The target is a carrier domain-containing protein from Paraburkholderia.

Target sequence: MTDFAVSIPVFTEQKGKRHTMRERIIKIIWSAIDRENDLRDTPIDVSAGEDTQLYGLNGQVDSLGLVSLVVEVESEIERKLGASVTLVSDRAMSARRSPFATIASLADYALSLTSEVTGV

Starting nanobody: QVQLVESGGGLVQAGGSLRLSCAASGYTSSIRASGWYRQAPGKERELVAGIFTKYSFTYYADSVKGRFTISRDNAKNTVYLQMNSLKPEDTAVYYCAAYSFGGSLSLYWGQGTQVTVSS

All structures and outcomes here are model predictions, not experimental measurements.

With Arg32Leu, the binder ends up with better predicted binding than the starting design. Arg32, in CDR1, only grazes the target's Val71, whereas leucine settles against both Ser68 and Val71. A compact hydrophobic side chain probably suits this helix face better than a long, charged one. This variant becomes the running best.

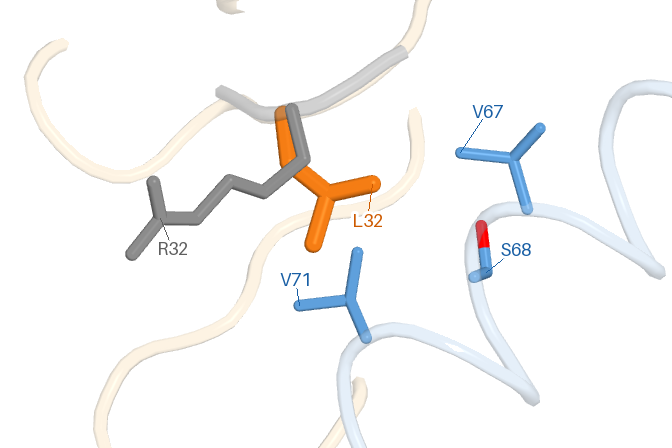
Arg32Leu is shown with the old side chain in gray, the new one in orange and target residues Val67, Ser68 and Val71 in blue. In every panel, a dashed line is a polar contact in that particular model; a bond that most other predictions lack is treated as absent in the text.

With Tyr55Gly, the binder is predicted to hold the target far less firmly. This CDR2 tyrosine lies against the target's Val67 and Val88, and without it no reliable binding pose emerges. Losing the ring may uncover those valines, and glycine may also loosen the loop. Tyr55 stays.

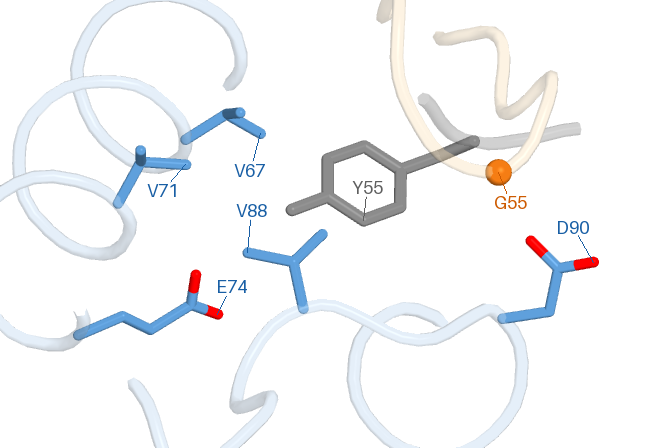
Tyr55Gly is shown near target residues Val67, Val71, Glu74, Val88 and Asp90.

With Tyr99Pro in place, the modelled binder falls far short of the running best. Tyr99, in CDR3, hydrogen-bonds to the target's Glu36 and touches Leu64, Gly65 and Ser68. Proline keeps only the Leu64 and Ser68 contacts, the binder shifts, and its Ser56 loses a hydrogen bond to the target's Asp90. The missing hydroxyl or proline's constrained backbone could be responsible, and the substitution is dropped.

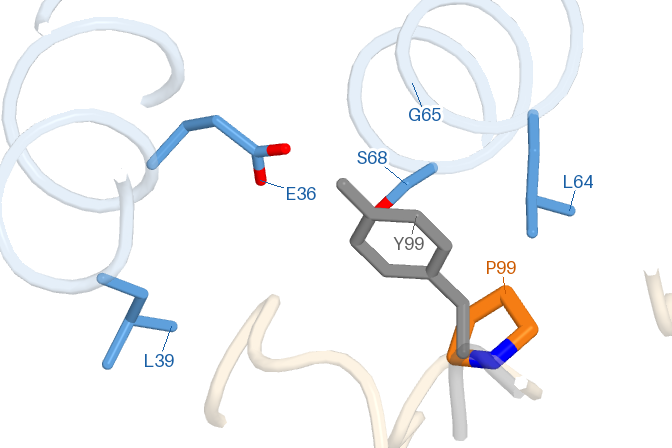
Tyr99Pro is shown among target residues Glu36, Leu64, Gly65 and Ser68.

Predicted binding after Gly35Phe + Tyr59Phe + Tyr99Trp is far worse than that of the running best. Beforehand, Gly35 in CDR1 skims the target's Leu64, Tyr59 in CDR2 rests on its Ser63, and Tyr99 bonds to its Glu36. The variant cannot be placed with confidence and is discarded. Crowding near Leu64 and the loss of hydroxyl groups are both plausible causes.

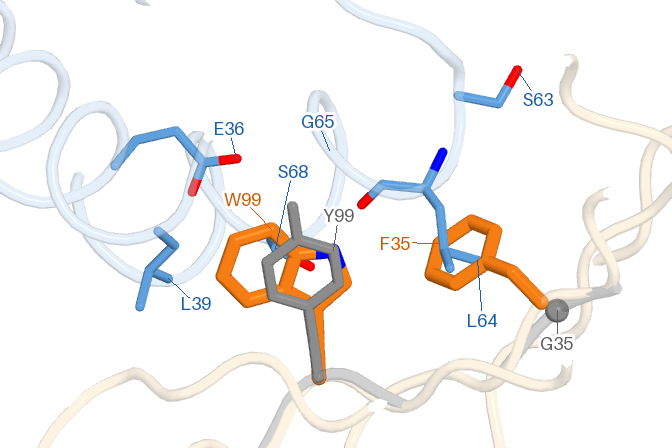
Tyr99Trp and Gly35Phe are laid onto the earlier pose beside target residues Glu36, Ser63 and Leu64.

In this binder, Tyr99Phe + Leu107Val is expected to reduce binding sharply. Phenylalanine lacks the hydroxyl that bonds to the target's Glu36, and valine shortens a CDR3 side chain that leans on the target's Leu39. Both changes look conservative, yet together they leave the pose uncertain, so neither is kept.

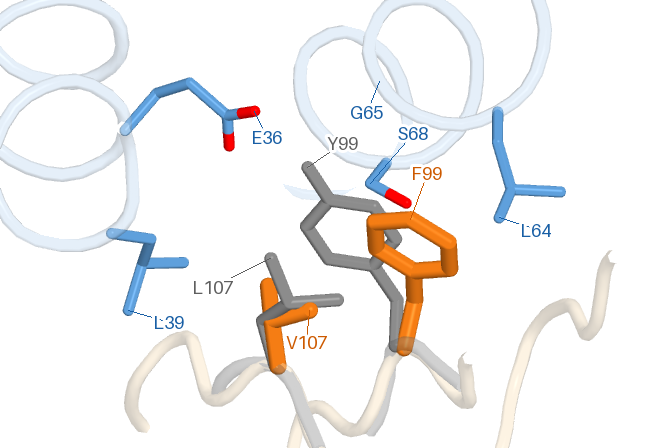
Tyr99Phe + Leu107Val is overlaid on the earlier pose near target residues Glu36, Leu39 and Leu64.

As for Ser34Asn + Gly50Asn + Tyr59Asn, the binder ends up with far weaker computed binding. Ser34 in CDR1 and Gly50 in CDR2 sit at the edge of the target's Leu64, while Tyr59 covers its Ser63. No dependable pose remains. Polar amides may fit poorly around a leucine, or the lost ring may matter more. The running best still carries only Arg32Leu.

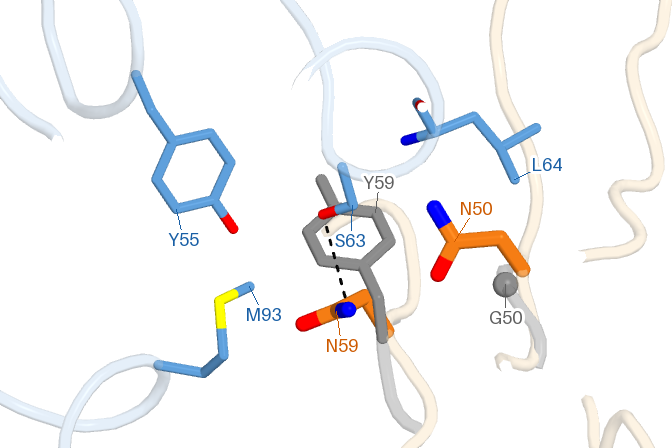
The binder's Tyr59Asn and Gly50Asn are shown with the target's Tyr55, Ser63, Leu64 and Met93.

With Tyr55Phe + Ser56Tyr, the binder's predicted hold is much weaker. Phe55 still meets the target's Val88 but leaves Val67, and Tyr56 bonds to the target's Asp90 through its backbone, replacing the serine's hydrogen bond. The binder's neighbouring Phe57 also comes away from Val88. CDR2 seems to sit less snugly, though these modest changes hardly explain so large a drop. The pair is rejected.

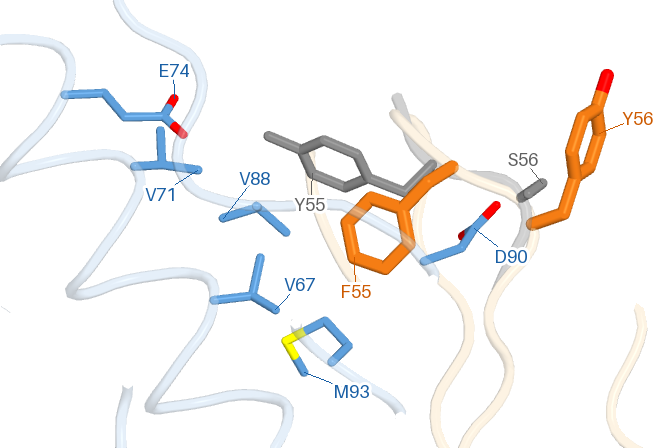
Tyr55Phe + Ser56Tyr is shown against target residues Val67, Val88, Asp90 and Met93.

With Ala33Ile + Phe101Tyr in place, the binder is predicted to outbind the running best. Ala33 in CDR1 reaches only the target's Leu64, while isoleucine extends to Val67 and Ser68. In CDR3, Phe101 lies on the target's Ser75, whereas tyrosine contacts Val71 and hydrogen-bonds to the side chain and backbone of Ser68. Elsewhere, the target's Glu74 gains a salt bridge from the binder's Lys54 and a hydrogen bond from its Tyr55, although the binder's Ser56 lets go of Asp90 on the target. Fuller packing and new polar contacts may both help, and both substitutions carry forward.

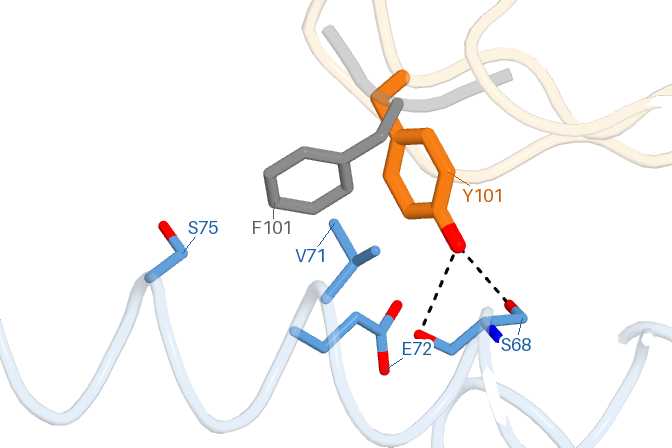
Phe101Tyr is shown beside target residues Ser68, Val71, Glu72 and Ser75.

Computed binding after Tyr99Phe is far worse than that of the new running best. Only a hydroxyl is removed, yet the binder no longer has a well-defined pose. This points to the hydrogen bond with the target's Glu36 as an anchor that the ring's packing against Leu39, Leu64 and Ser68 cannot replace. Tyrosine is retained.

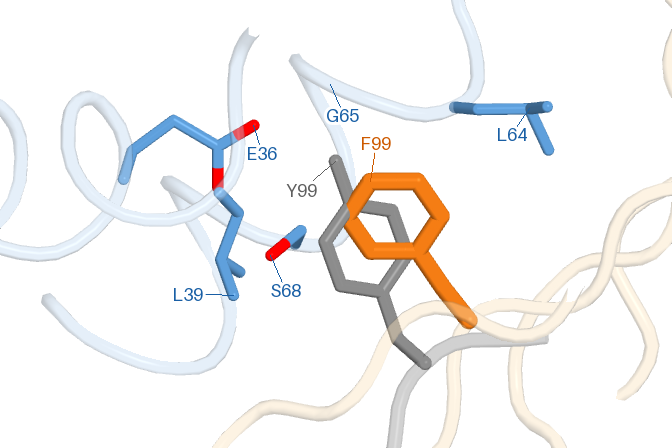
Tyr99Phe is shown with target residues Glu36, Leu39, Leu64 and Ser68.

In this binder, Tyr55Asp + Tyr101Ser greatly reduces predicted binding. By now the binder's Tyr55 spans the target's Val67, Val71, Glu74, Thr86 and Val88, while Tyr101 bonds to the target's Ser68. With both rings gone, the placement is unreliable. Aspartate may be repelled by Glu74, and serine is probably too short to stand in for tyrosine. Neither is adopted.

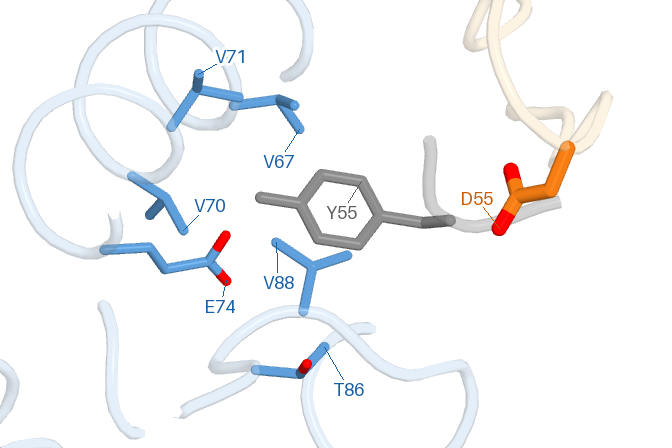
Tyr55Asp is laid onto the earlier pose among target residues Val67, Val71, Glu74, Thr86 and Val88.

With Tyr55Gly alone, now on this running best, the binder is again expected to hold the target far less firmly. Glycine can supply neither the ring's broad packing nor its hydrogen bond to the target's Glu74, and no convincing pose is found. This version of the binder apparently depends on the tyrosine, so it stays.

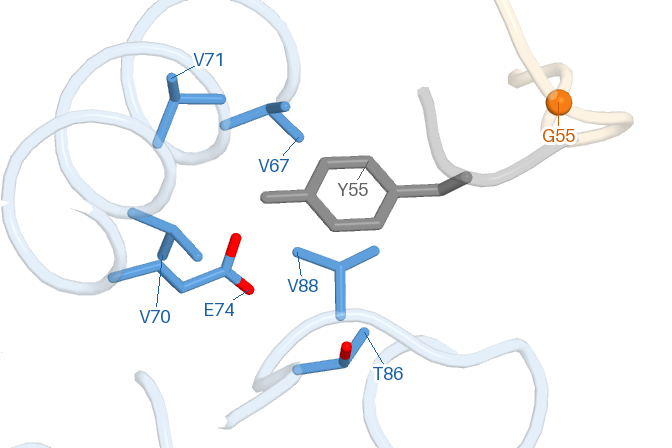
Tyr55Gly is overlaid on the earlier pose near target residues Val67, Val71, Glu74 and Val88.

With Phe52Met + Tyr99Asp + Tyr101Glu in place, the modelled binder badly underperforms the running best. Phe52 in CDR2 normally covers the target's Ser63, Leu64 and Val67, and the two tyrosines bond to its Glu36 and Ser68. The variant has no trustworthy pose and is set aside. Repulsion between the new acids and the target's Glu36 and Glu72 is a reasonable guess, as is the loss of aromatic packing.

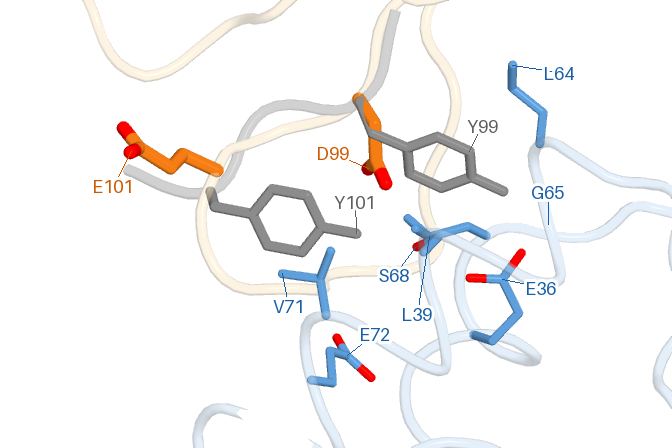
Tyr99Asp and Tyr101Glu are laid onto the earlier pose beside target residues Glu36, Ser68, Val71 and Glu72.

Predicted binding after Ala97Ile + Tyr101Leu + Leu105Arg, all in CDR3, is far below that of the running best. Ile97 makes fuller contact with the target's Leu64, but Leu101 gives up the hydrogen bonds to its Ser68. Leu105 rests on the target's Arg35 and Leu39, whereas arginine forms a salt bridge with Glu36 and bonds to the Ser68 backbone, at the price of sitting near the positive Arg35. The binder's Tyr99 also loses its hold on Glu36. The repulsion and lost bonds plausibly outweigh the gains, and the variant is dropped.

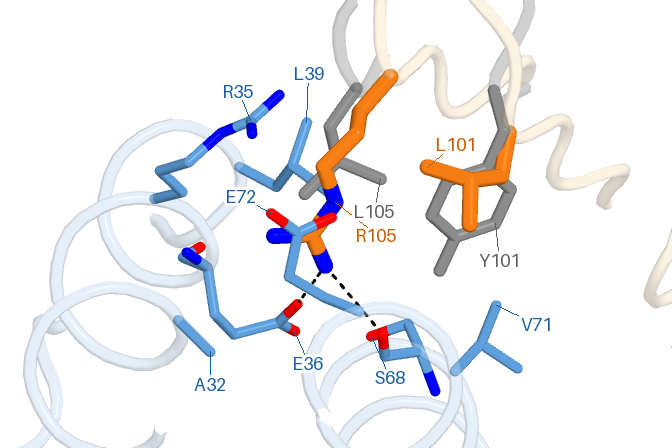
Leu105Arg and Tyr101Leu are shown with target residues Arg35, Glu36, Leu39, Ser68 and Val71.

In this binder, Lys54Gly + Ser56Asp + Leu105Ala is computed to weaken binding severely. Glycine removes the CDR2 salt bridge to the target's Glu74, and alanine trims the side chain covering its Arg35 and Leu39. Ser56 has no stable partner at this stage, but an acid there could repel the target's Asp90. The pose is too uncertain to separate these effects, and the running best stands.

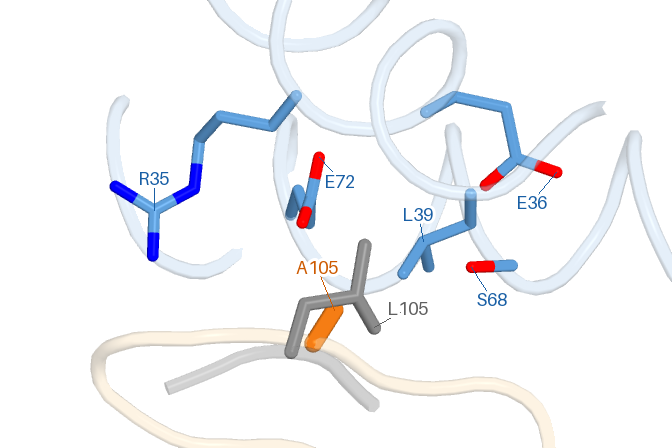
Leu105Ala is overlaid on the earlier pose near target residues Arg35, Glu36 and Leu39.

As for Ser34Thr + Tyr55Gly + Tyr99Arg, the binder ends up with better predicted binding, and all three carry forward. Arg99 replaces the hydrogen bond to the target's Glu36 with a salt bridge, still lies along Leu64, and adds a hydrogen bond to Ser68. Thr34, like serine, only brushes Leu64. Gly55 surrenders the tyrosine's contacts and the binder's Lys54 loses its salt bridge, while its Leu32 gains packing against the target's Val67 and Val71.

Since Tyr55Gly alone is so damaging in the predictions, its companions seem to compensate. A firmer anchor from Arg99 is the likeliest explanation, but no variant isolates it.

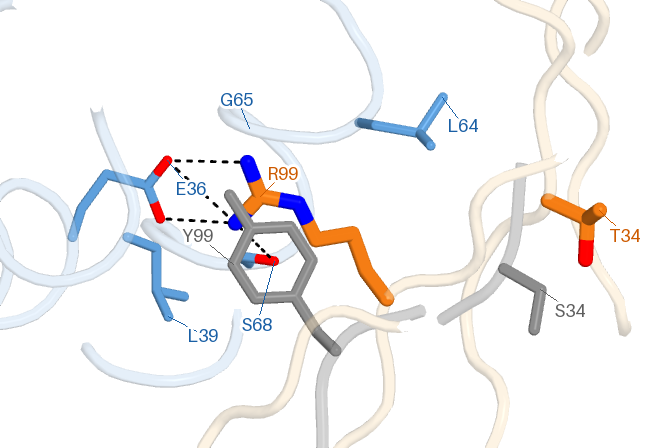
Tyr99Arg and Ser34Thr are shown with target residues Glu36, Leu64 and Ser68.

With Leu32Tyr + Ile33Thr + Arg99Leu, the binder is predicted to grip far less firmly than the new running best. Leu32 and Ile33 together cover the target's Ser63, Leu64, Val67 and Val71, where tyrosine may be too bulky and threonine too polar. Leucine at 99 cannot pair with the target's Glu36. No clear pose results, and none of these is kept.

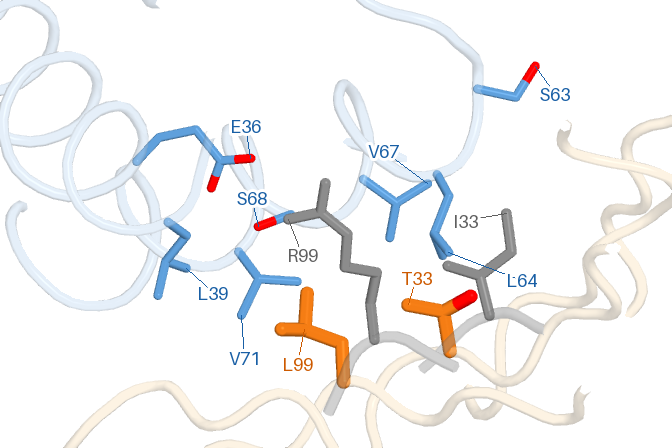
Arg99Leu and Ile33Thr are laid onto the earlier pose beside target residues Glu36, Leu64, Val67 and Ser68.

With Arg99His in place, the modelled binder trails the running best by a wide margin. Histidine is shorter and mostly neutral, so it probably cannot reproduce arginine's links to the target's Glu36 and Ser68, and the binder's placement becomes doubtful. Polarity alone seems insufficient here, and arginine stays.

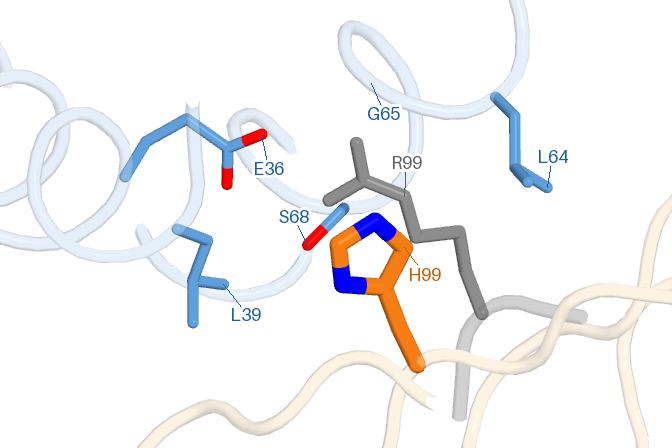
Arg99His is shown among target residues Glu36, Leu39, Leu64 and Ser68.

Expected binding after Leu107Ile is on par with that of the running best. Leu107 now makes only glancing contact with the target's Leu39, and isoleucine has no persistent contact at all. Small packing changes elsewhere appear to balance out, as might be expected at the rim of an interface. Leucine is retained.

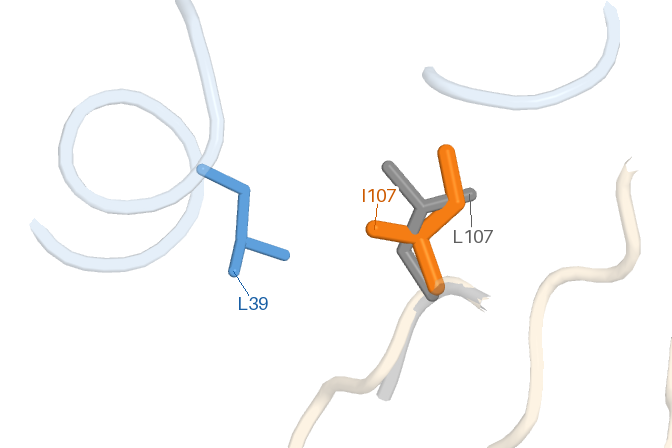
Leu107Ile is shown next to the target's Leu39.

The best design overall carries Arg32Leu + Ala33Ile + Ser34Thr + Tyr55Gly + Tyr99Arg + Phe101Tyr. It is predicted to bind far better than the starting nanobody, with a confidently modelled interface.

Final sequence: QVQLVESGGGLVQAGGSLRLSCAASGYTSSILITGWYRQAPGKERELVAGIFTKGSFTYYADSVKGRFTISRDNAKNTVYLQMNSLKPEDTAVYYCAARSYGGSLSLYWGQGTQVTVSS

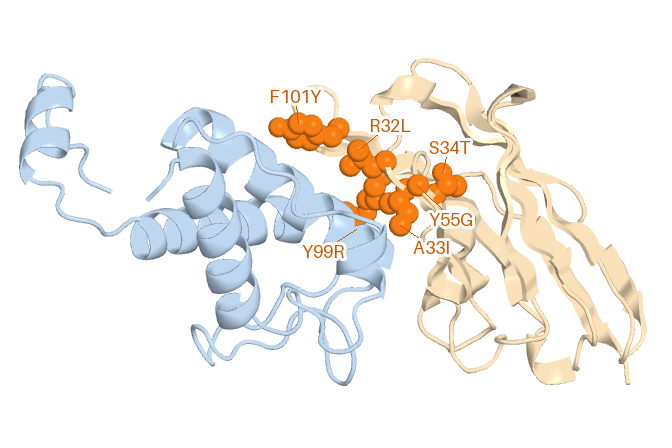
The final complex is shown with the target in pale blue, the binder in pale orange and the side chains that differ from the start as orange spheres.

The predictions favor a binder that covers the target's Leu64, Val67 and Val71 with hydrophobic side chains and secures the edges with polar bonds. Leucine at binder position 32 and isoleucine at 33 provide that cover, helped by framework Leu47 and Tyr37, which also hydrogen-bonds to the target's Asp62. Position 99 appears to need a long hydrogen-bond donor that reaches the target's Glu36, either tyrosine or, as in the best design, arginine.

Tyrosine at binder position 101 offers both packing and a hydroxyl, finally meeting the target's Val71 and Ser75, while Leu105 lies over its Ser68 and Glu72. In CDR2, the aromatic Phe52, Phe57 and Tyr59 between them cover the target's Ser63, Val67, Val88 and Met93, and Ser56 and the Phe57 backbone bond to its Asp90.

The predictions disfavor phenylalanine, proline or histidine at 99, and removal of the binder's Tyr55 without compensating changes. Less certainly, since these come only in combinations, they argue against acids facing the target's carboxylates, a positive charge beside its Arg35, and bulky aromatics or polar amides added around its Leu64.